# Reshaping a nanobody against 4-hydroxy-4-methyl-2-oxoglutarate aldolase

The surface this nanobody covers on 4-hydroxy-4-methyl-2-oxoglutarate aldolase is mostly loops, mixing hydrophobic side chains with glycines and charged groups. Every structure and binding outcome here is a prediction from modeled complexes, with nothing measured.

The target: MTYPCLSKSTCDLYDQFLDEARVPSPIFRDFGGKRRFGGTVATVKCFEDNSRIKEQVATDGTGKVLVVDAGGSLRCAVLGDLVAGEAAKNGWEGIIVLGGVRDSAALAEIDIGIKALGTNPRKSVRRGEGSVALRIDIAGASVEDGDVVVCDEDGIIVLTEAQAKA

The starting nanobody: QVQLVESGGGSAQPGGSLRLSCAVSGSFSQILLMGWFRQAPGKQRELVARIIVPGDVINYADSVKGRFTISRDNGWNTVYLQSNSLKPEDSAVYYCNVIGIPPGRSQPSDYWGQGTQVTVSS

Backbone model:
């Protein structure tokens, strides 16, 4: 649950693991109330439907980061202030979204880390689409349940559990 | 103005090939993502292939791996999808998509082409 890597910067972790660390391409922006966060990965894959995100944030997220491949779409947002607030209430350390968010002013006041591509005021749908616990790709880094992610102002590092303990 | 124009769609027999092209006009201060989606009648639009532009990293949907190849020109003015070993299940409207930051803006925007029909006979 607590890993040594969670107390280190992304730059220090890169210096430790070099090319063995997975580094998503630097296309994310910060939207949450904290810019430094990390935890054990839980994944979602979806496209313009936030059903699985809403379901996942309603569970106990203590020490976890939700990592979402939302297809990169900015036609609508898959995350807004109500869902992010629920995640913070349930102990989620952060949410990384390859896609869009809304309510950015409110998101900045919630005690959770949020990385996303951009914003759109348009909401996504809730038609029950999407999958959880799949291996996904976020901007060039493969990510799956059981990995550990560390985020700060310089970006994102993805580590295996073994690397996270080192 | 940013415009994306697809071409190269049409009909094919099973096992055949088509090469789709997307001409990208307009300016970007940065392009983040560039690629192809498809949508069949009654289905959600789905990713086919994309290039994550910083780092030049390519992703494919599992359903097309080994059959489709995405590529681009050096200037990022054209993106291609070489679609081999076509199946009836590949029949869809194929859309070019770019996520990029226009000059003078700080936020990325979503740009889509009009789509090009690919029909693989059953």
């Amino acid at each position: 649950m607590t890993y040594p890597c969670l107390s280190k910067s992304t730059c220090d972790l890169y210096d430790q693991f070099l090319d063995e660390a997975r580094v998503p391409s630097p296309i994310f922006r910060d939207f949450g109330g904290k810019r430094r966060f990390g935890g054990t990965v839980a994944t979602v894959k979806c496209f313009e439907d936030n059903s699985r995100i809403k379901e996942q944030v309603a569970t106990d997220g203590t020490g976890k980061v939700l990592v979402v491949d939302a297809g990169g779409s900015l036609r609508c947002a898959v995350l807004g202030d109500l869902v992010a607030g629920e995640a913070a209430k349930n102990g989620w350390e952060g949410i990384i979204v390859l896609g869009g968010v809304r309510d950015s002013a409110a998101l900045a006041e919630i005690d959770i880390g949020i990385k996303a591509l951009g914003t759109n005021p348009r909401k996504s749908v809730r038609r029950g689409e999407g999958s959880v616990a799949l291996r996904i790709d976020i901007a060039g880094a493969s990510v799956e349940d059981g990995d550990v992610v560390v985020c700060d102002e310089d970006g994102i590092i993805v580590l295996t559990e073994a690397q996270a303990k080192a | 103005q940013v415009q994306l124009v697809e071409s190269g769609g049409g009909s094919a027999q099973p096992g055949g090939s088509l090469r789709l092209s997307c001409a990208v006009s307009g300016s970007f201060s940065q392009i983040l993502l560039m690629g192809w989606f498809r949508q069949a009648p009654g289905k959600q639009r789905e990713l086919v292939a994309r290039i994550i532009v910083p780092g030049d990293v390519i992703n494919y949907a599992d359903s097309v791996k080994g059959r489709f190849t995405i590529s681009r020109d050096n200037g990022w003015n054209t993106v291609y999808l070489q679609s081999n070993s076509l199946k009836p299940e590949d029949s869809a409207v194929y859309y070019c998509n770019v996520i990029g930051i226009p000059p003078g803006r700080s936020q990325p925007s979503d740009y889509w082409g009009q789509g090009t029909q690919v029909t693989v006979s059953s």

Numbering runs sequentially along each chain, without an antibody scheme. All swaps are in the binder's CDR loops, and each design is built on, and compared with, the best design so far.

## p.Gly55Asp/p.Ile99Val

Gain, loss or no change from p.Gly55Asp/p.Ile99Val? A predicted gain, and both swaps carry forward.

In CDR2, Gly55 has no steady contact, whereas Asp55 packs against target Ser25 and hydrogen-bonds to it, replacing a bond from the binder's Pro54 backbone. In CDR3, Val99 only grazes target Gly72 and Leu74, as isoleucine does. Binder Asn59 loses its bond to target Asp137. A carboxylate suits serine, but neither swap is tested alone.

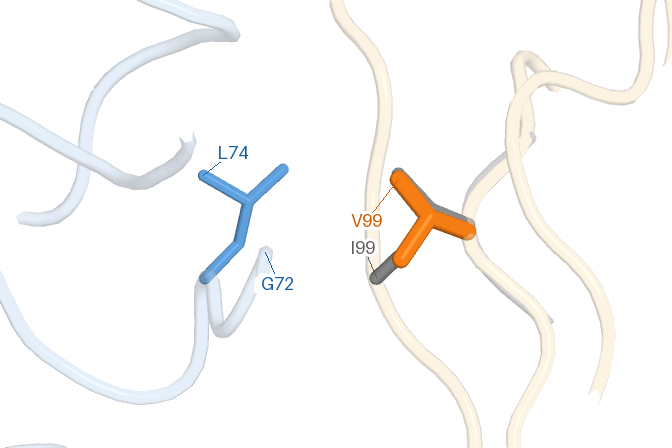
The p.Ile99Val swap beside target Gly72 and Leu74, with the old side chain gray, the new one orange and target residues blue. These views use one predicted model apiece and draw its polar contacts as dashes; only those that persist from model to model count as bonds in the text.

## p.Arg50Gln/p.Pro54Ala/p.Asn59Leu/p.Ser106Arg

Could p.Arg50Gln/p.Pro54Ala/p.Asn59Leu/p.Ser106Arg weaken the interaction? Yes, it is predicted to weaken it greatly.

No reliable placement emerges, so we have only the old contacts. Binder Arg50 bonds to the backbone of target Gly71, Pro54 rests on target Ile27, and the Ser106 backbone bonds to target Arg29. Glutamine may be too short, and the new arginine may repel Arg29, but we cannot separate the causes.

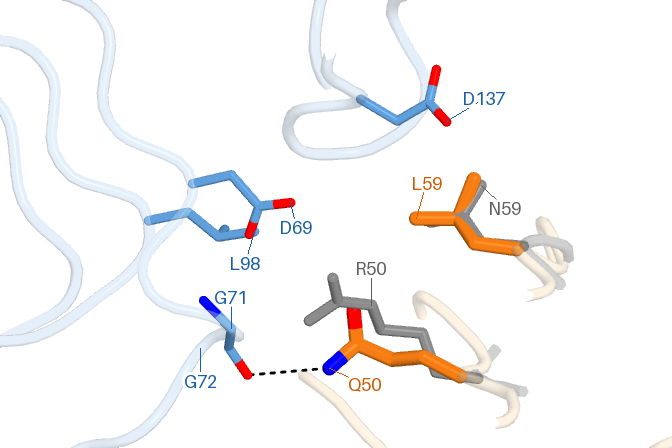
The p.Arg50Gln/p.Asn59Leu swaps with target Asp69, Gly71, Gly72, Leu98 and Asp137.

## p.Leu32Ile/p.Pro54Gln/p.Pro108Val/p.Asp110Pro

Does p.Leu32Ile/p.Pro54Gln/p.Pro108Val/p.Asp110Pro weaken binding? In the model it does, severely.

The pose becomes uncertain. Beforehand, binder Leu32 and Pro54 cover target Ile27, Pro108 lies on target Leu74 and Gly118, and Asp110 bonds to the backbone of target Leu74 and Arg75. Proline's side chain cannot make those bonds, and moving a proline may reshape CDR3.

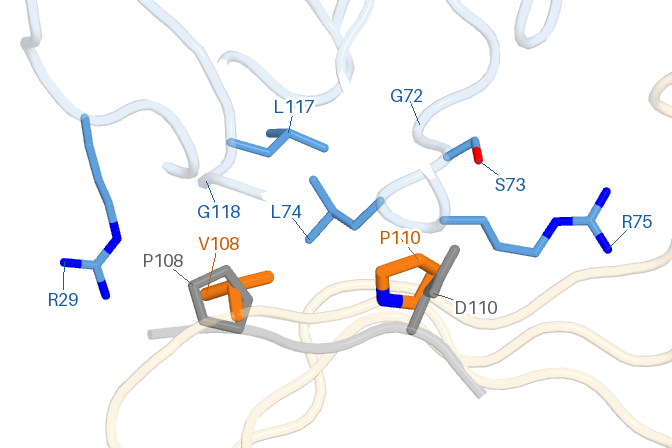
The p.Pro108Val/p.Asp110Pro swaps, overlaid on the earlier design's pose, near target Arg29, Leu74, Arg75 and Gly118.

## p.Val53Ala

Will p.Val53Ala let the binder engage the target more strongly? No, far less strongly, the model predicts.

Val53 has no steady target contact, and alanine merely brushes target Ser25 and Ile27. Yet binder Leu33 and Pro54 stop packing on Ile27, while new packing appears at target Gly140 and Leu74. Valine's branched side chain probably supports the shape of CDR2.

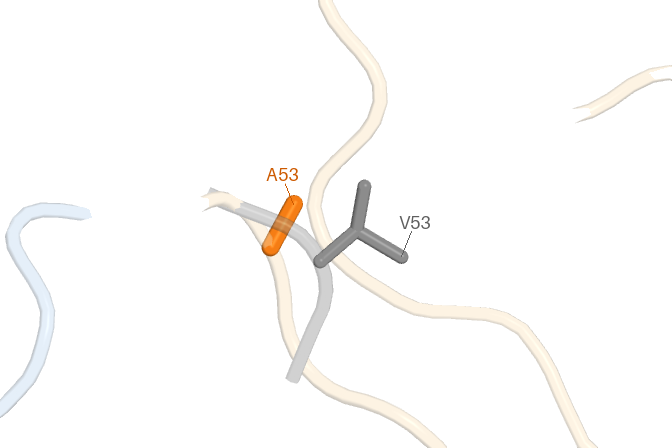
The p.Val53Ala swap, with no target residue close enough to draw.

## p.Arg50Asp/p.Ile52Val/p.Val57Gln/p.Asp110Trp

If the p.Arg50Asp/p.Ile52Val/p.Val57Gln/p.Asp110Trp variant were built, would it beat the best design so far? Probably not; it should fall far short.

The model finds no convincing pose. Aspartate cannot donate Arg50's bond to target Gly71, valine shortens the side chain resting on target Ala139, and tryptophan puts a large ring where Asp110 meets the target backbone. Any of these could contribute.

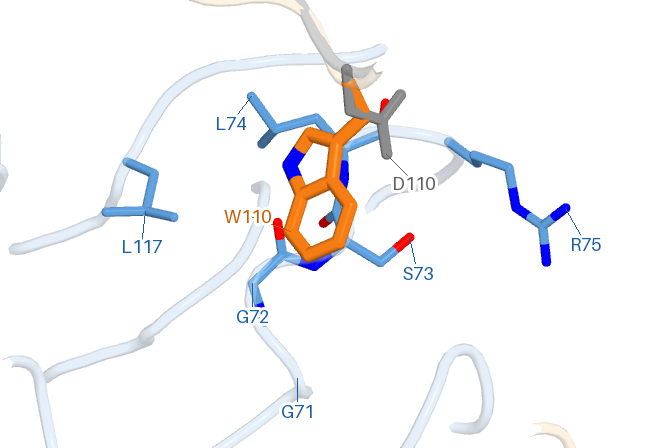
The p.Asp110Trp swap, overlaid on the earlier design's pose, near target Gly72, Ser73, Leu74 and Arg75.

## p.Ile52Leu/p.Val57Ile/p.Ser106Ala/p.Ser109Asp

Is the p.Ile52Leu/p.Val57Ile/p.Ser106Ala/p.Ser109Asp variant predicted to bind weaker or stronger? Much weaker, according to the model.

Binder Leu52 keeps target Ala139 and reaches Ser25, Ile57 settles against target Gly140, and Asp109 skims target Leu74 as serine does. However, Ala106 loses the backbone bond to target Arg29, and binder Leu33 and Pro54 stop packing on target Ile27. The added packing apparently cannot offset the other changes.

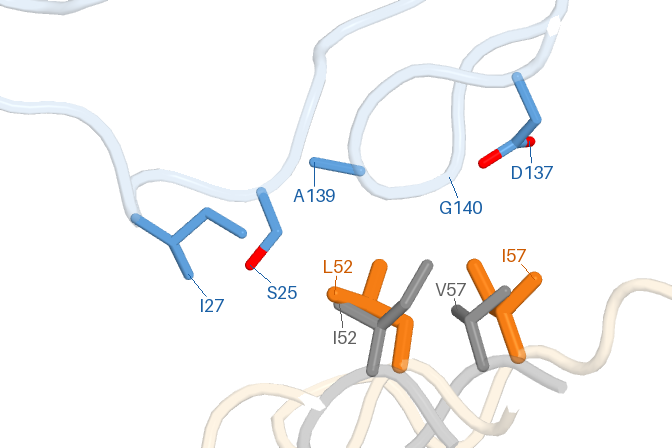
The p.Ile52Leu/p.Val57Ile swaps with target Ser25, Ile27, Asp137, Ala139 and Gly140.

## p.Pro54Val/p.Val99Ile/p.Ser106Pro/p.Ser109Gly

Gain, loss or no change from p.Pro54Val/p.Val99Ile/p.Ser106Pro/p.Ser109Gly? Essentially no predicted change, so these swaps are set aside.

Binder position 54 trades target Ile27 for Pro26, another nonpolar partner. Ile99 packs on target Leu74, while Gly109 loses its light touch there. Pro106 keeps the backbone bond to target Arg29, so that bond does not require serine's hydroxyl.

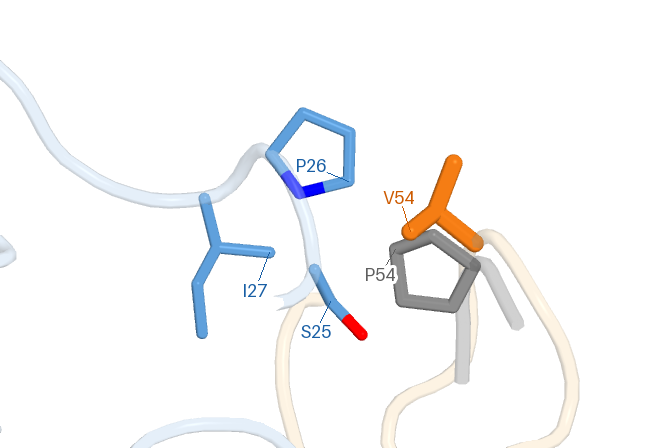
The p.Pro54Val swap with target Ser25, Pro26 and Ile27.

## p.Arg105Phe

Could p.Arg105Phe weaken the interaction? Unlikely; it is expected to stay similar.

Neither side chain at this CDR3 position makes steady target contact, which probably explains why trading a charge for an aromatic ring matters so little. Arg105 stays.

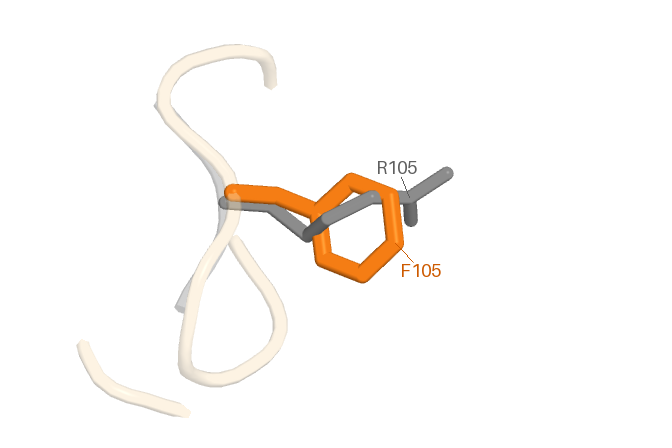
The p.Arg105Phe swap, with no target residue within drawing range.

## p.Ile58Lys/p.Ser109Ala

Does p.Ile58Lys/p.Ser109Ala weaken binding? No, predicted binding looks unaffected.

Binder position 58 has no lasting contact either way, and Ala109 grazes target Leu74 just as serine does. Both seem peripheral, and neither swap is kept.

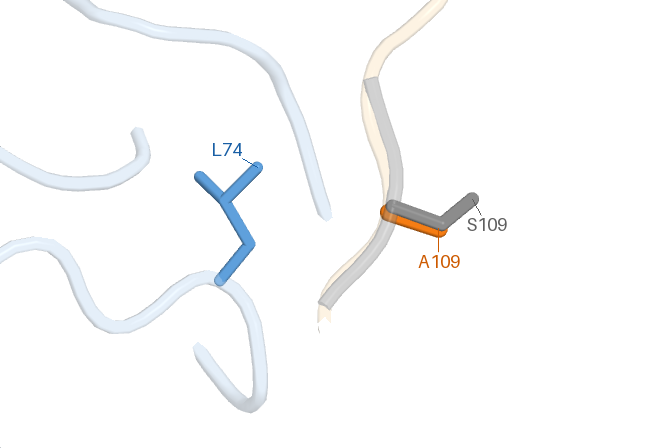
The p.Ser109Ala swap beside target Leu74.

## p.Gln30Glu

Will p.Gln30Glu let the binder engage more strongly? No, about as strongly, by prediction.

This CDR1 position has no steady target partner, with or without a charge. Framework Gln44 gains packing on target Phe47, to no evident benefit, and Gln30 stays.

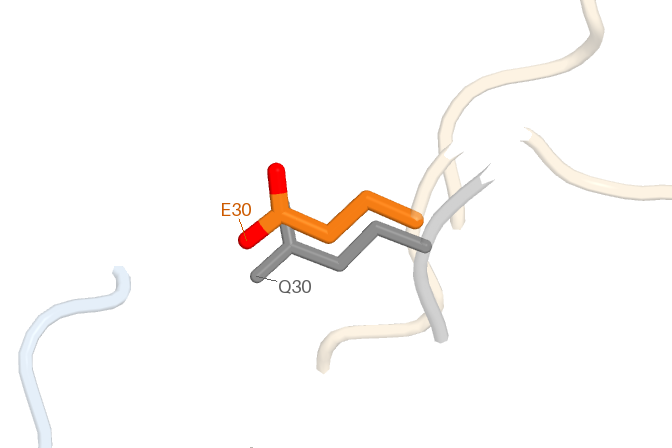
The p.Gln30Glu swap, with no target residue near enough to show.

## p.Leu32Ile/p.Pro54Val/p.Asn59Ser/p.Arg105Phe

Assuming the p.Leu32Ile/p.Pro54Val/p.Asn59Ser/p.Arg105Phe variant were built, would it beat the best design so far? Most likely, yes, and all these swaps carry forward.

Binder Ile32 keeps target Ile27, Val54 moves onto target Pro26, and Phe105 makes no steady contact. Ser59 hydrogen-bonds to target Asp137, which asparagine only brushes. A hydroxyl suits that carboxylate, though no swap can take sole credit. Binder Leu33 stops packing on Ile27 here too, so that loss alone cannot explain the earlier setbacks.

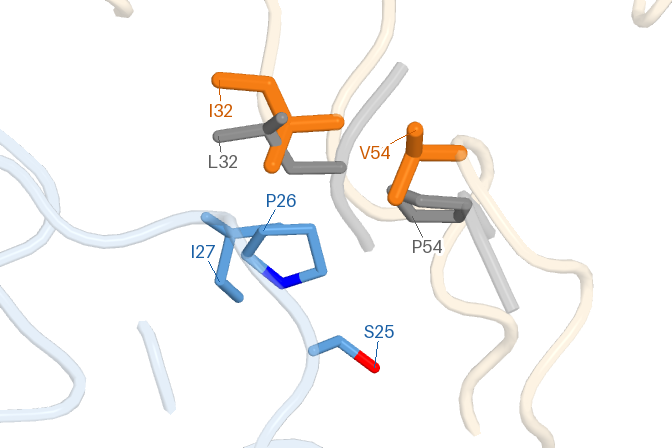
The p.Pro54Val/p.Leu32Ile swaps with target Ser25, Pro26 and Ile27.

## p.Asp55Asn/p.Pro108Ile

Would the p.Asp55Asn/p.Pro108Ile variant be expected to bind weaker or stronger? Far weaker, the model predicts.

Binder Asn55 still bonds to target Ser25. Ile108 keeps target Leu74 but loses Gly118, and binder Ser106 releases target Arg29, although Gln107 gains bonds to target Thr119. Proline's ring may hold CDR3 in shape, but the lost charge at 55 could also matter.

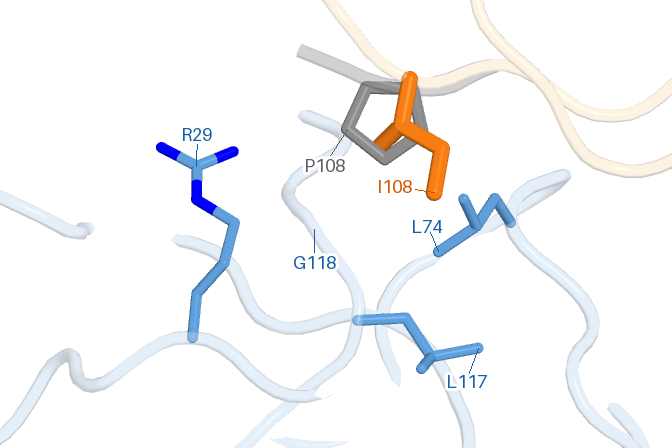
The p.Pro108Ile swap with target Arg29, Leu74, Leu117 and Gly118.

## p.Asp110Ser

Gain, loss or no change from p.Asp110Ser? A computed gain, and the swap carries forward.

Aspartate packs on target Leu74 and Arg75 and bonds to their backbone. Serine keeps only the Leu74 contacts, so the contacts alone do not explain the improvement. Perhaps a small, neutral hydroxyl is less costly to bury than a carboxylate.

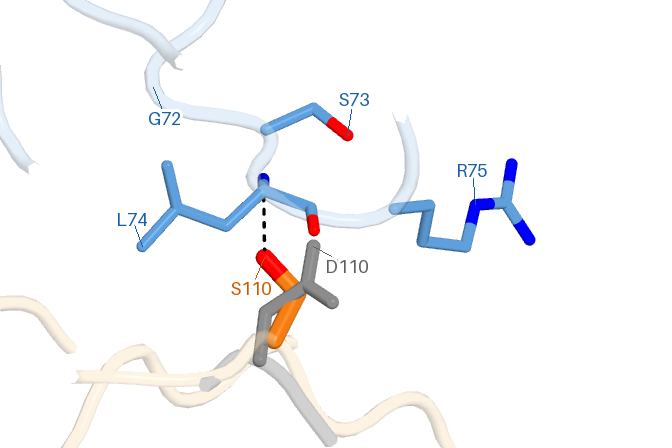
The p.Asp110Ser swap with target Gly72, Ser73, Leu74 and Arg75.

## p.Ser110Leu

Could p.Ser110Leu weaken the interaction? Yes, it is expected to weaken it sharply.

The binder no longer has a trustworthy pose. Leucine is bulkier and cannot replace serine's hydrogen bond to the backbone of target Leu74. Despite its hydrophobic neighbor, this spot seems to want something small and polar.

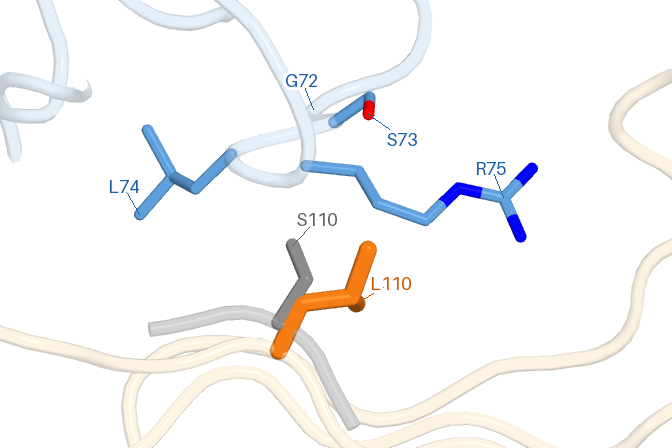
The p.Ser110Leu swap with target Gly72, Ser73, Leu74 and Arg75.

## p.Leu33Ile/p.Arg50Ile/p.Ser109Asn/p.Ser110Gly

Does p.Leu33Ile/p.Arg50Ile/p.Ser109Asn/p.Ser110Gly weaken binding? Yes, the predicted loss is large.

Binder Ile33 and Asn109 touch the target only lightly, like their predecessors. Ile50 loses the bond to target Gly71, Gly110 loses the bond to target Leu74, and the pose shifts. Removing these anchors together plausibly unseats the binder.

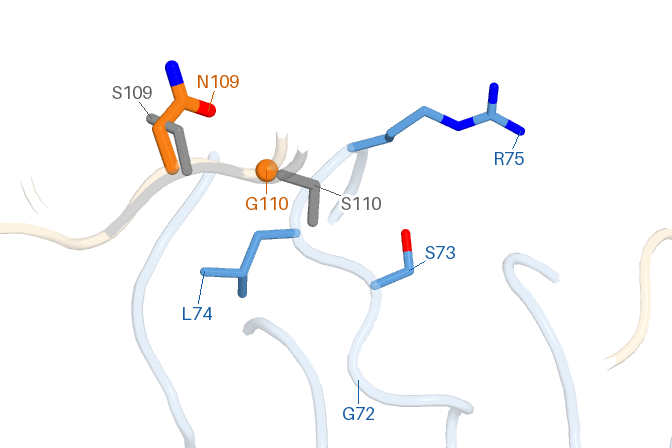
The p.Ser110Gly/p.Ser109Asn swaps with target Gly72, Ser73, Leu74 and Arg75.

## What does this target want?

The best design overall carries p.Leu32Ile/p.Pro54Val/p.Gly55Asp/p.Asn59Ser/p.Ile99Val/p.Arg105Phe/p.Asp110Ser. It is predicted to bind far better than the start, with a confidently modeled interface.

Its sequence: QVQLVESGGGSAQPGGSLRLSCAVSGSFSQIILMGWFRQAPGKQRELVARIIVVDDVISYADSVKGRFTISRDNGWNTVYLQSNSLKPEDSAVYYCNVVGIPPGFSQPSSYWGQGTQVTVSS

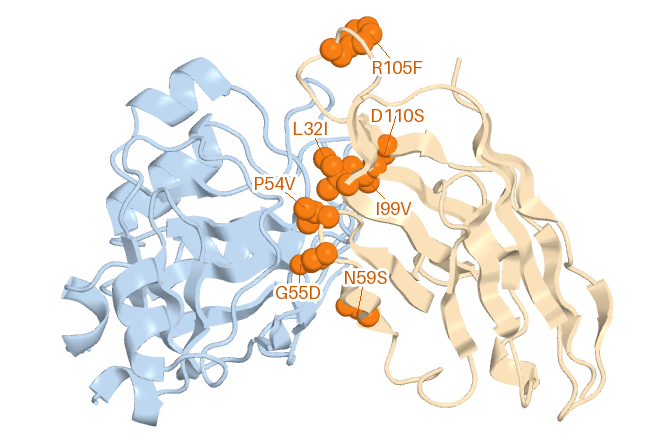
The final complex, with the target pale blue, the binder pale orange and side chains that differ from the start as orange spheres.

The predictions favor moderate nonpolar side chains against the target's loops: binder Ile32 on Ile27, Val54 on Pro26, Ile52 on Ala139, Val99 on Leu74, and Pro108 on Leu74 and Gly118. The binder's framework adds Phe37, Arg45 and Trp112 against target Phe47, and a salt bridge from Asp62 to target Arg135, though these go untested.

They also favor well-placed hydrogen bonds: binder Arg50 and Ser110 to the backbone of target Gly71 and Leu74, Asp55 to target Ser25, Ser59 to target Asp137, and the Ser106 backbone to target Arg29. Binder positions 30, 58 and 105 tolerate the swaps tried.

The predictions argue against shrinking binder Val53 or putting a bulky nonpolar side chain at 110, each costly on its own. Replacing Arg50 or Pro108 also looks risky, although those swaps always come with others.